The target was an LGFP repeat-containing protein from Streptomyces: MFQHGIVIWHPDAAFAVYGDILDKFWATDAERRWGFPTMDEADAGPAPNGTRGRYQFFEQGLFMWSPQTGTHVVHGAIYQAFNAGGHEGVFGYPVGDEADEPGGKVQKFQNASIHWNPDRGTWTTTN

The starting design was a minibinder of 64 residues: MIRVRMLNADGTELLAVEAPDNAKVDVEPGLTPDDIKVDVIIPIGEGWLPVRAYLPKDAIIVIQ

Structure prediction before any mutation:
């Protein structure tokens, strides 16, 4: 016996969450942390190395999955830089969650890392 | 088939879910003190699918 997924309704819309994205959602405090899904899962674009995967926006984060990387969430200031800088087509898929580094945060992607601190904002380094 | 209707306190309908007779309806506290979480748990094959709604705490749930 297993859960096929979940459909979450909040006024005016319902969206399904399933598969590896659902597993990550549950593991990271679900709607309490990320709010409600704002779309069904959809095909994302190719990374520079050809990786393909899926994505789903939630109110407070972007869940991205590929067979090569698993599911990781891009959120906050690092998401803003990811979005402005060209998404997975430029950076590739996230290979890990946002992590601490001296003075700030970093998230690694297949093709680059995006860094943040309160004084500088975001910047990118190549992998 | 059952029909699970979720209504405002004034009787206007927020949502209705059609489900098999063996679906389970769970009501629990929501994300805030002012809402409730309603799961309509639909059996499918060897598994299940919840349809989850967050409603005002004074919502009315009718199963028909």
């Amino acid at each position: 016996m297993f859960q096929h997924g979940i459909v979450i309704w909040h006024p005016d819309a319902a969206f399904a969450v399933y598969g590896d994205i659902l597993d990550k959602f549950w593991a990271t405090d679900a709607e309490r942390r990320w709010g409600f899904p704002t779309m069904d899962e959809a095909d994302a674009g190719p990374a520079p190395n050809g990786t393909r995967g899926r994505y789903q926006f939630f109110e407070q984060g972007l869940f991205m999955w590929s067979p090569q990387t698993g599911t990781h969430v891009v959120h906050g200031a690092i998401y803003q830089a990811f979005n402005a800088g060209g998404h997975e087509g430029v950076f590739g898929y996230p290979v890990g969650d946002e992590a601490d580094e001296p003075g700030g945060k970093v998230q690694k992607f297949q093709n680059a890392s995006i860094h943040w601190n309160p004084d500088r904002g975001t910047w990118t380094t190549t992998n | 088939m059952i029909r699970v209707r979720m209504l405002n306190a004034d009787g206007t309908e927020l949502l209705a879910v059609e489900a098999p007779d063996n679906a389970k309806v769970d009501v629990e506290p929501g994300l805030t003190p002012d809402d409730i979480k309603v799961d309509v748990i639909i059996p499918i094959g060897e598994g299940w699918l919840p349809v989850r709604a967050y409603l005002p705490k004074d919502a009315i749930i009718v199963i028909q």

Every structure and binding outcome here was computed, and none was measured.

The site centred on a target strand running from His4 to His10, together with the target's helical residues Glu31 and Arg32 and its loop residue Phe36. The binder laid its fifth strand alongside, with its Trp48, Pro50 and Arg52 making backbone hydrogen bonds to the target. Leu14 and Leu15, on the binder's second strand, rested against target Trp9. Each design was made by replacing binder residues in the best design so far, called the incumbent.

The first design carried p.Gly30Pro/p.Glu46Ile/p.Arg52Gly/p.Ala53Asn. In the binder's loops, Gly30 had grazed target Arg32, and Glu46 target Met1 and Phe2. Binder Arg52 had paired with target Val7 and Trp9, touched Ile6 and formed a salt bridge with Glu31, while binder Ala53 had leaned on target Trp9. The complex was predicted to be far looser than the incumbent's. No reliable binding arrangement emerged. Losing the salt bridge and putting flexible glycine into the pairing strand may have contributed, but the four effects could not be separated.

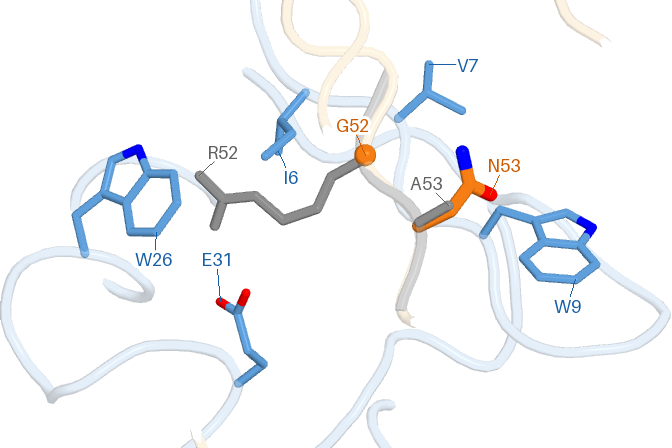
Replacements p.Arg52Gly/p.Ala53Asn, laid onto the earlier pose, with old side chains gray, new ones orange, and target Ile6, Val7, Trp9, Trp26 and Glu31 blue. Dashes in these pictures mark polar contacts in a single prediction; some don't hold up in repeat predictions, and the text doesn't count them.

The replacement p.Leu14Trp enlarged a second-strand side chain that had rested on target Trp9. This variant was expected to fall far short of the incumbent in binding. It could not be placed on the target with confidence, perhaps because the larger indole ring was hard to accommodate in this sequence.

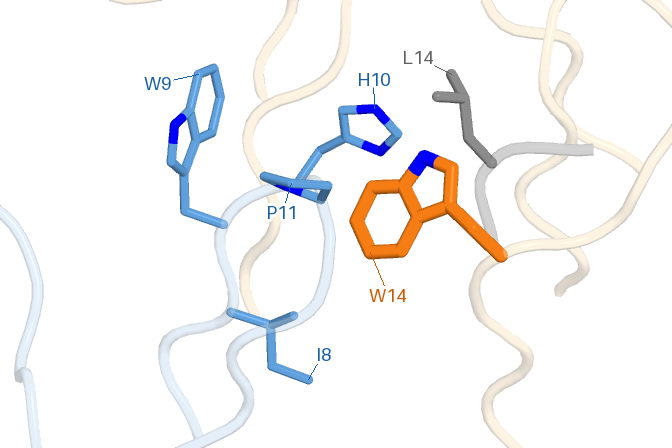
Replacement p.Leu14Trp beside target Ile8, Trp9, His10 and Pro11.

The binder was next changed by p.Tyr54Asp, at a fifth-strand tyrosine that had hydrogen-bonded to target Glu31 and lain against Glu31 and Phe36. What followed was a large predicted impairment of binding, with no dependable pose. Aspartate removed the ring and would have put a negative charge near the target's glutamate, both plausible costs.

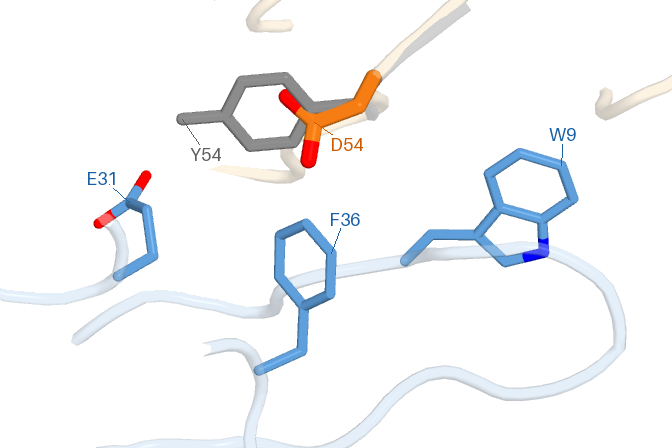
Replacement p.Tyr54Asp, laid onto the earlier pose, with target Trp9, Glu31 and Phe36.

In p.Pro50Ile, the old fifth-strand proline had touched target Gln3 and Ile6 and paired with the backbone of Val7. The complex was modelled as tighter, and this design became the incumbent. Binder Ile50 stayed against target Ile6 and paired with both Gly5 and Val7. Binder Trp48 gained backbone bonds to target Gln3 and Gly5 and traded packing on Met1 for His4, which binder Ile44 released. Proline lacks an amide hydrogen, so restoring that donor probably let the strands pair more completely.

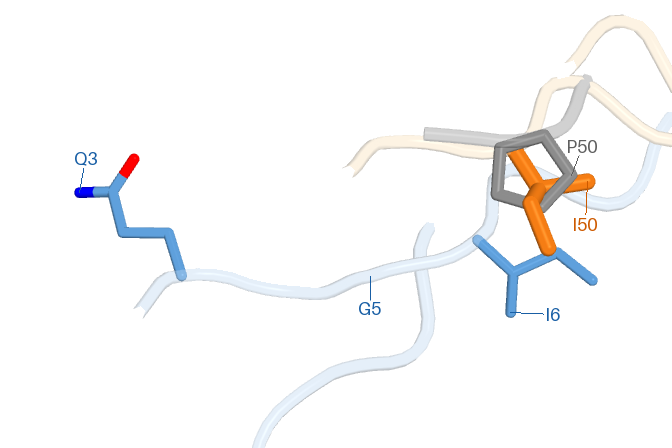
Replacement p.Pro50Ile beside target Gln3, Gly5 and Ile6.

On this background, p.Leu14Trp again replaced the leucine that lay on target Trp9. The variant was expected to bind far less well than the incumbent. Binder Trp14 met target Pro11 instead, binder Ala53 and Leu55 lost target Trp9, and binder Tyr54 lost target Ile8. The ring seemed to have disturbed the packing at this end of the interface.

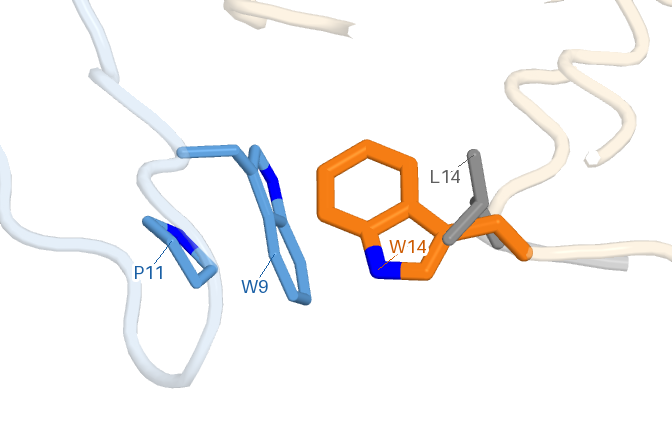
Replacement p.Leu14Trp with target Trp9 and Pro11.

Another design combined p.Glu46Lys/p.Leu49Asp/p.Val51Ile/p.Leu55Met. Binder Glu46 had brushed target Phe2, binder Leu49 and Val51 had lightly touched the target strand, and binder Leu55 had rested on target Trp9. The computed result was a severe loss of binding. Binder Met55 retained its contact, but Lys46 had no lasting partner, Asp49 and Ile51 made only glancing contacts, and Trp48 lost its backbone bonds to target Gln3 and Gly5. Aspartate, a poor strand former, may have frayed the pairing, although it was not tested alone.

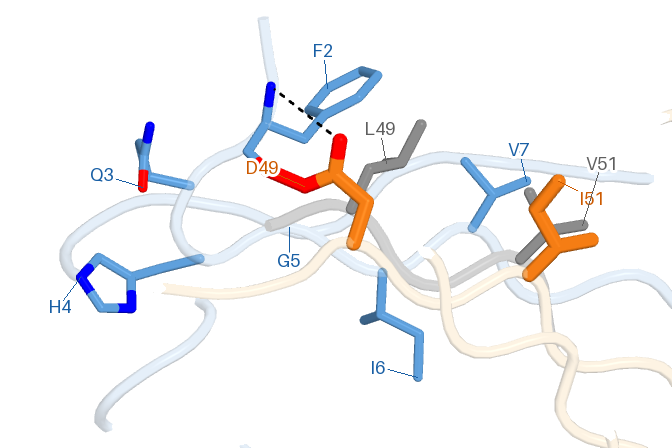
Replacements p.Leu49Asp/p.Val51Ile along target residues Phe2 to Val7.

The replacement p.Leu15Val shortened the other second-strand leucine on target Trp9. The predicted complex was much looser than the incumbent's. Binder Val15 still reached that tryptophan, and binder Leu49 even gained packing on target Gly5, so the contacts did not explain the loss.

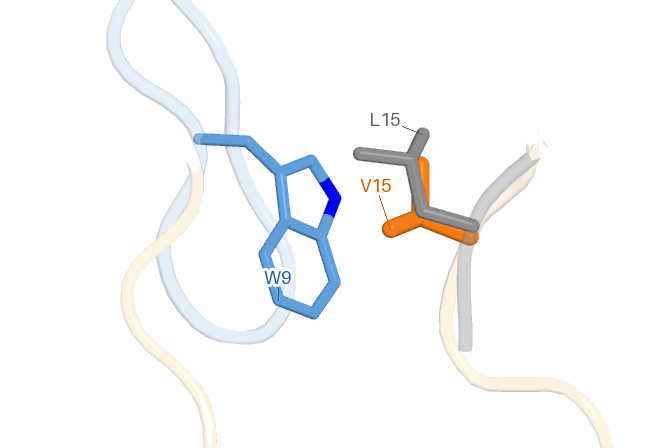
Replacement p.Leu15Val beside target Trp9.

Next came p.Met6Phe/p.Asp35Ser/p.Leu49Tyr/p.Ile50Arg. In the binder, Met6 and Asp35 had made no lasting target contact, Leu49 had skimmed the target strand, and Ile50 had paired with it while touching target Ile6. The variant was expected to trail the incumbent by a wide margin. Binder Arg50 preserved the isoleucine's contacts, Tyr49 grazed target Gly5, and the other two stayed out of contact. A charge beside hydrophobic target Ile6 was one possible cost, and strain within the binder was another.

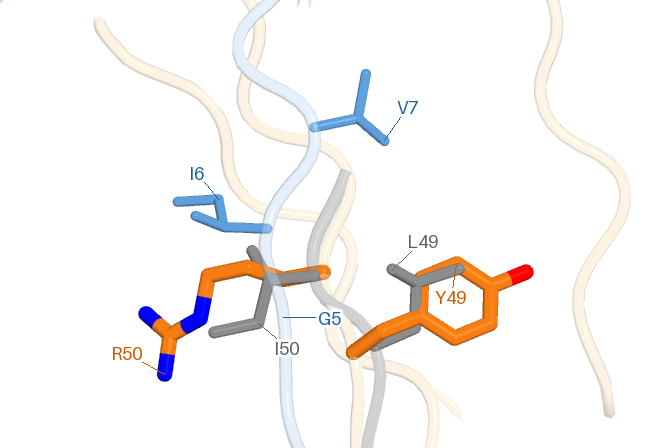
Replacements p.Leu49Tyr/p.Ile50Arg with target Gly5, Ile6 and Val7.

With p.Arg52Tyr, the binder exchanged the arginine that had paired with target Val7 and Trp9, lain on Ile6 and bridged to Glu31. Predicted binding was greatly impaired, and no convincing complex formed. Tyrosine generally suits strands, which suggested that this position depended on arginine's charge or flexible reach as well as on its backbone.

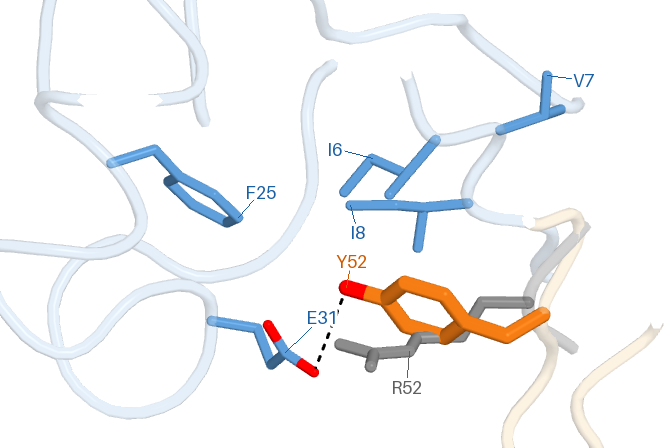
Replacement p.Arg52Tyr among target Ile6, Val7, Ile8, Phe25 and Glu31.

The replacement p.Ile50Phe put a ring where isoleucine had touched target Ile6 and paired with Gly5 and Val7. The complex was computed to be far looser than the incumbent's. Those contacts all survived, and binder Leu49 settled on target Gly5. The contacts alone gave no explanation, though a compact, beta-branched side chain may have fitted better than a broad ring.

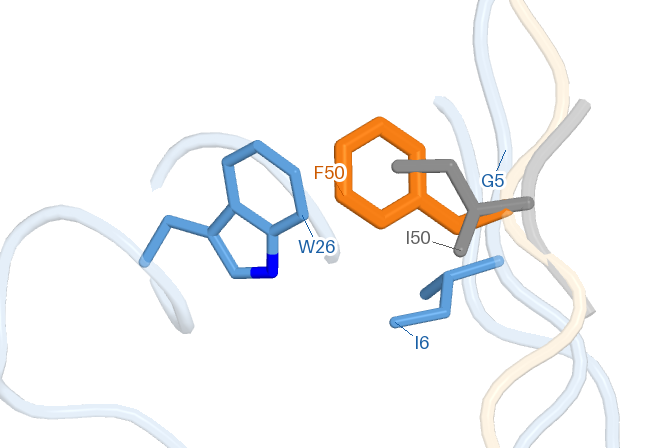
Replacement p.Ile50Phe beside target Gly5, Ile6 and Trp26.

The same isoleucine, with the same partners, was the subject of p.Ile50Glu. This variant was expected to fall far below the incumbent in binding. Binder Glu50 kept the backbone bonds and the contact with target Ile6, but binder Trp48 lost its packing on target Gly5. A carboxylate was probably ill suited to these nonpolar surroundings, and an amide hydrogen alone was apparently not enough.

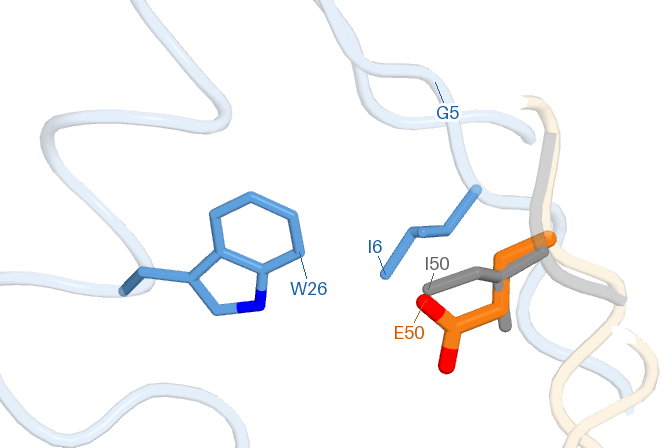
Replacement p.Ile50Glu beside target Gly5, Ile6 and Trp26.

In a binder loop, p.Glu46Phe replaced a glutamate that had only brushed target Phe2. The predicted effect on binding was an impairment. The new ring touched that residue just as lightly, so it probably added exposed hydrophobic surface without useful packing.

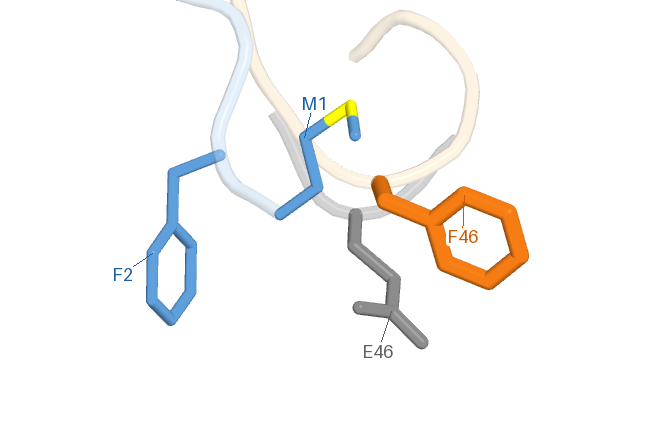
Replacement p.Glu46Phe near target Met1 and Phe2.

The replacement p.Leu15Phe offered target Trp9 an aromatic neighbour in place of the leucine that had lain against it. The modelled complex was about as tight as the incumbent's, and the incumbent was retained. Binder Phe15 kept the contact, and binder Leu49 gained one with target Gly5. Taken with the valine result, this suggested that the position needed about leucine's reach and gained nothing from more.

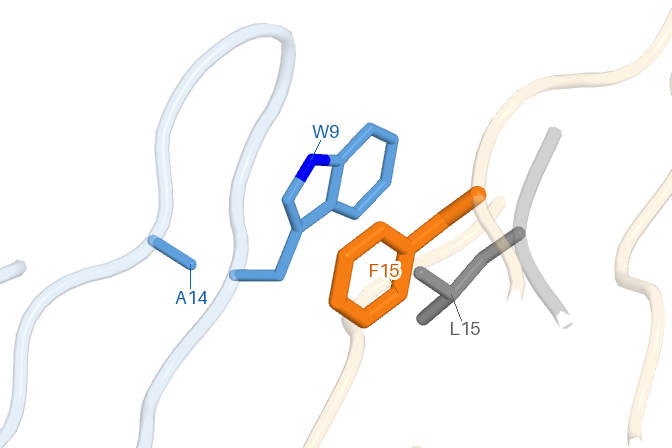
Replacement p.Leu15Phe with target Trp9 and Ala14.

The design p.Leu31Asp/p.Leu49Val/p.Val51Ala/p.Leu55Arg altered four hydrophobic residues. The binder's loop residue Leu31 had nestled against target Glu31, Arg32 and Phe36, its Leu49 and Val51 had skimmed the target strand, and its Leu55 had met target Trp9. The variant was expected to bind far more weakly than the incumbent, and its placement was uncertain. Aspartate near target Glu31 could have been repelled, but no single replacement could be blamed.

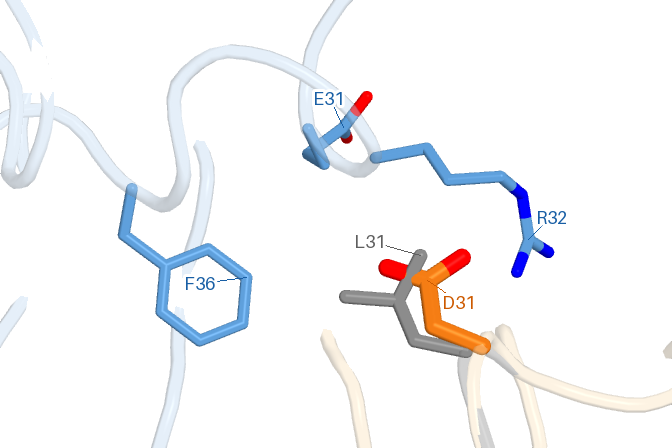
Replacement p.Leu31Asp, laid onto the earlier pose, with target Glu31, Arg32 and Phe36.

The binder was then changed by p.Tyr54Ile. In the incumbent, this tyrosine had lain against target Ile8, Glu31 and Phe36, paired with the backbone of Trp9 and hydrogen-bonded to Glu31. A large drop in predicted binding followed, with no trustworthy pose. Hydrophobic character alone seemed insufficient, and the position probably relied on the ring, the hydroxyl or both.

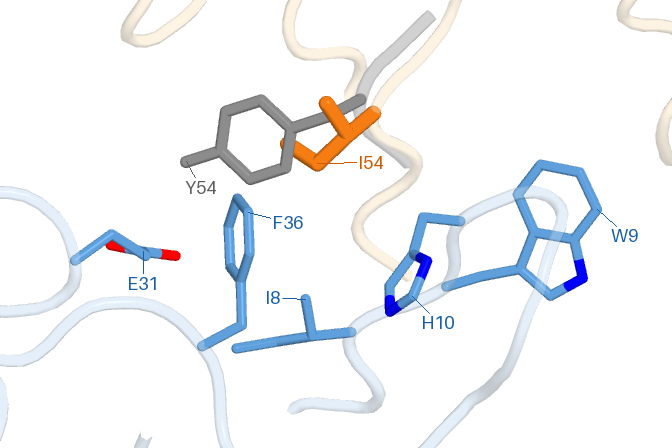
Replacement p.Tyr54Ile among target Ile8, Trp9, His10, Glu31 and Phe36.

The combination p.Leu31Gln/p.Ile50Met/p.Tyr54Trp/p.Leu55Val spanned the interface. Binder Leu31 and Tyr54 had shared target Glu31 and Phe36, while binder Ile50 and Leu55 had touched target Ile6 and Trp9, respectively. The complex was predicted to be much looser. Binder Gln31 bonded to the backbone of target Glu31 but left Arg32 and Phe36, and binder Trp54 lacked the hydrogen bond to target Glu31 and the contact with Ile8. Binder Met50 kept its pairing, but Val55 scarcely reached target Trp9, and binder Trp48 lost its bond to target Gly5. Several small losses may have added up.

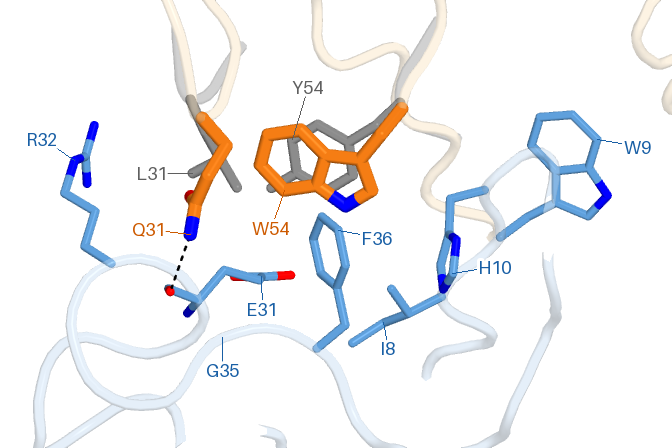
Replacements p.Leu31Gln/p.Tyr54Trp with target Ile8, Trp9, Glu31, Arg32 and Phe36.

The replacement p.Ala16Val concerned a second-strand residue with no persistent target contact. The variant was expected to surpass the incumbent in binding, and it took the incumbent's place. Binder Val16 made no persistent contact either, so the interface offered no direct explanation. Valine favors strands and may have steadied the one carrying binder Leu14 and Leu15.

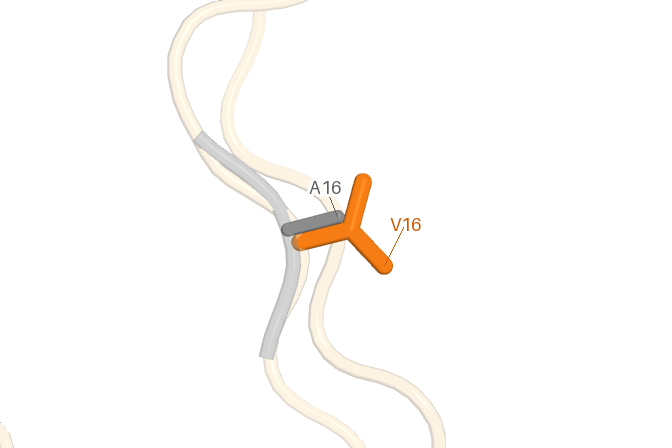
Replacement p.Ala16Val, with no target residue near enough to be drawn.

With p.Val51Thr, a hydroxyl replaced a methyl group on a fifth-strand residue that had grazed target Val7. Computed binding declined. Binder Thr51 still grazed that valine, but neighbouring binder Ile50 lost the packing on target Trp26 that it had in the incumbent. The more polar side chain may have subtly shifted the strand.

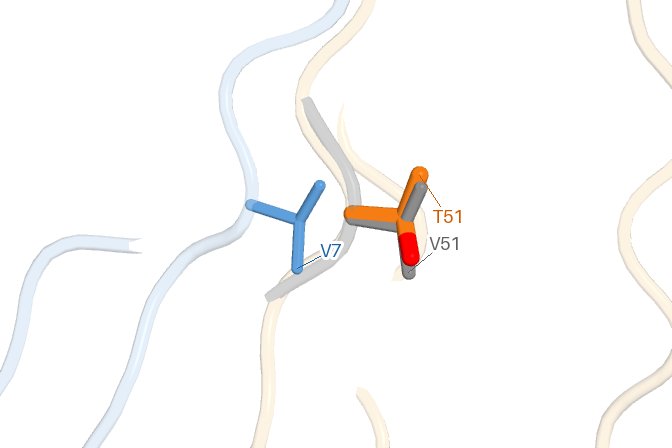
Replacement p.Val51Thr beside target Val7.

In p.Ile2Lys/p.Asn8Lys/p.Leu14Trp/p.Val62Glu, only binder Leu14 had held a steady contact, with target Trp9; the others lay in the binder's first strand, a loop and its sixth strand. The complex was predicted to be tighter than the incumbent's, and all four replacements were kept. Binder Trp14 now lay against both target Trp9 and Pro11, while the new charged residues had no lasting target partner. Because the same tryptophan had twice fared badly, binder Val16 or the accompanying replacements may have helped it fit. Its own share of the gain was not isolated.

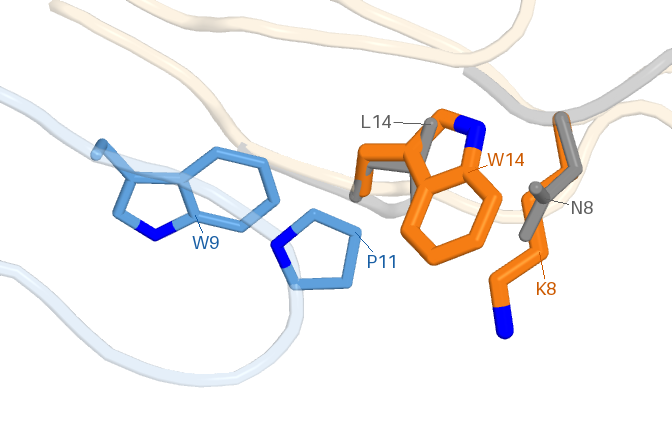
Replacements p.Asn8Lys/p.Leu14Trp with target Trp9 and Pro11.

This last design was the best overall, with a confidently modelled interface and far better predicted binding than the start. It carried p.Ile2Lys/p.Asn8Lys/p.Leu14Trp/p.Ala16Val/p.Pro50Ile/p.Val62Glu.

Its sequence was: MKRVRMLKADGTEWLVVEAPDNAKVDVEPGLTPDDIKVDVIIPIGEGWLIVRAYLPKDAIIEIQ

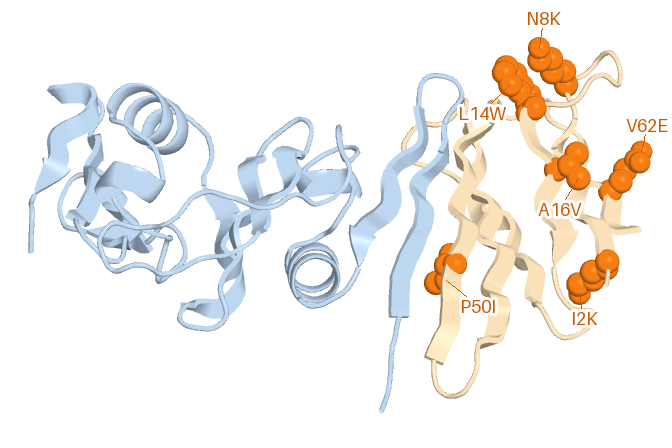
The final complex, with the target pale blue, the binder pale orange and side chains differing from the start as orange spheres.

The predictions favored a binder strand that paired along target Gln3 to Trp9 through binder positions 48, 50, 52 and 54. Binder Trp48, never varied, ended up against target His4, Gly5, Leu22 and Trp26. Position 50 did best with isoleucine, which offered both an amide hydrogen and compact hydrophobic packing. Binder Arg52 and Tyr54 supplied a salt bridge and a hydrogen bond to target Glu31, binder Leu31 covered the adjoining patch around target Phe36, and every design that replaced any of these three fared far worse.

Around target Trp9, the predictions favored a hydrophobic cluster on the binder, with leucine or phenylalanine at 15 and with Ala53 and Leu55 retained. Valine at binder position 16 helped without a steady target contact, whereas tryptophan at 14 was accepted only in the final background. The binder choices to avoid were proline, phenylalanine or a charge at 50, a shortened side chain at 15, threonine at 51, phenylalanine at 46, and acidic residues facing target Glu31.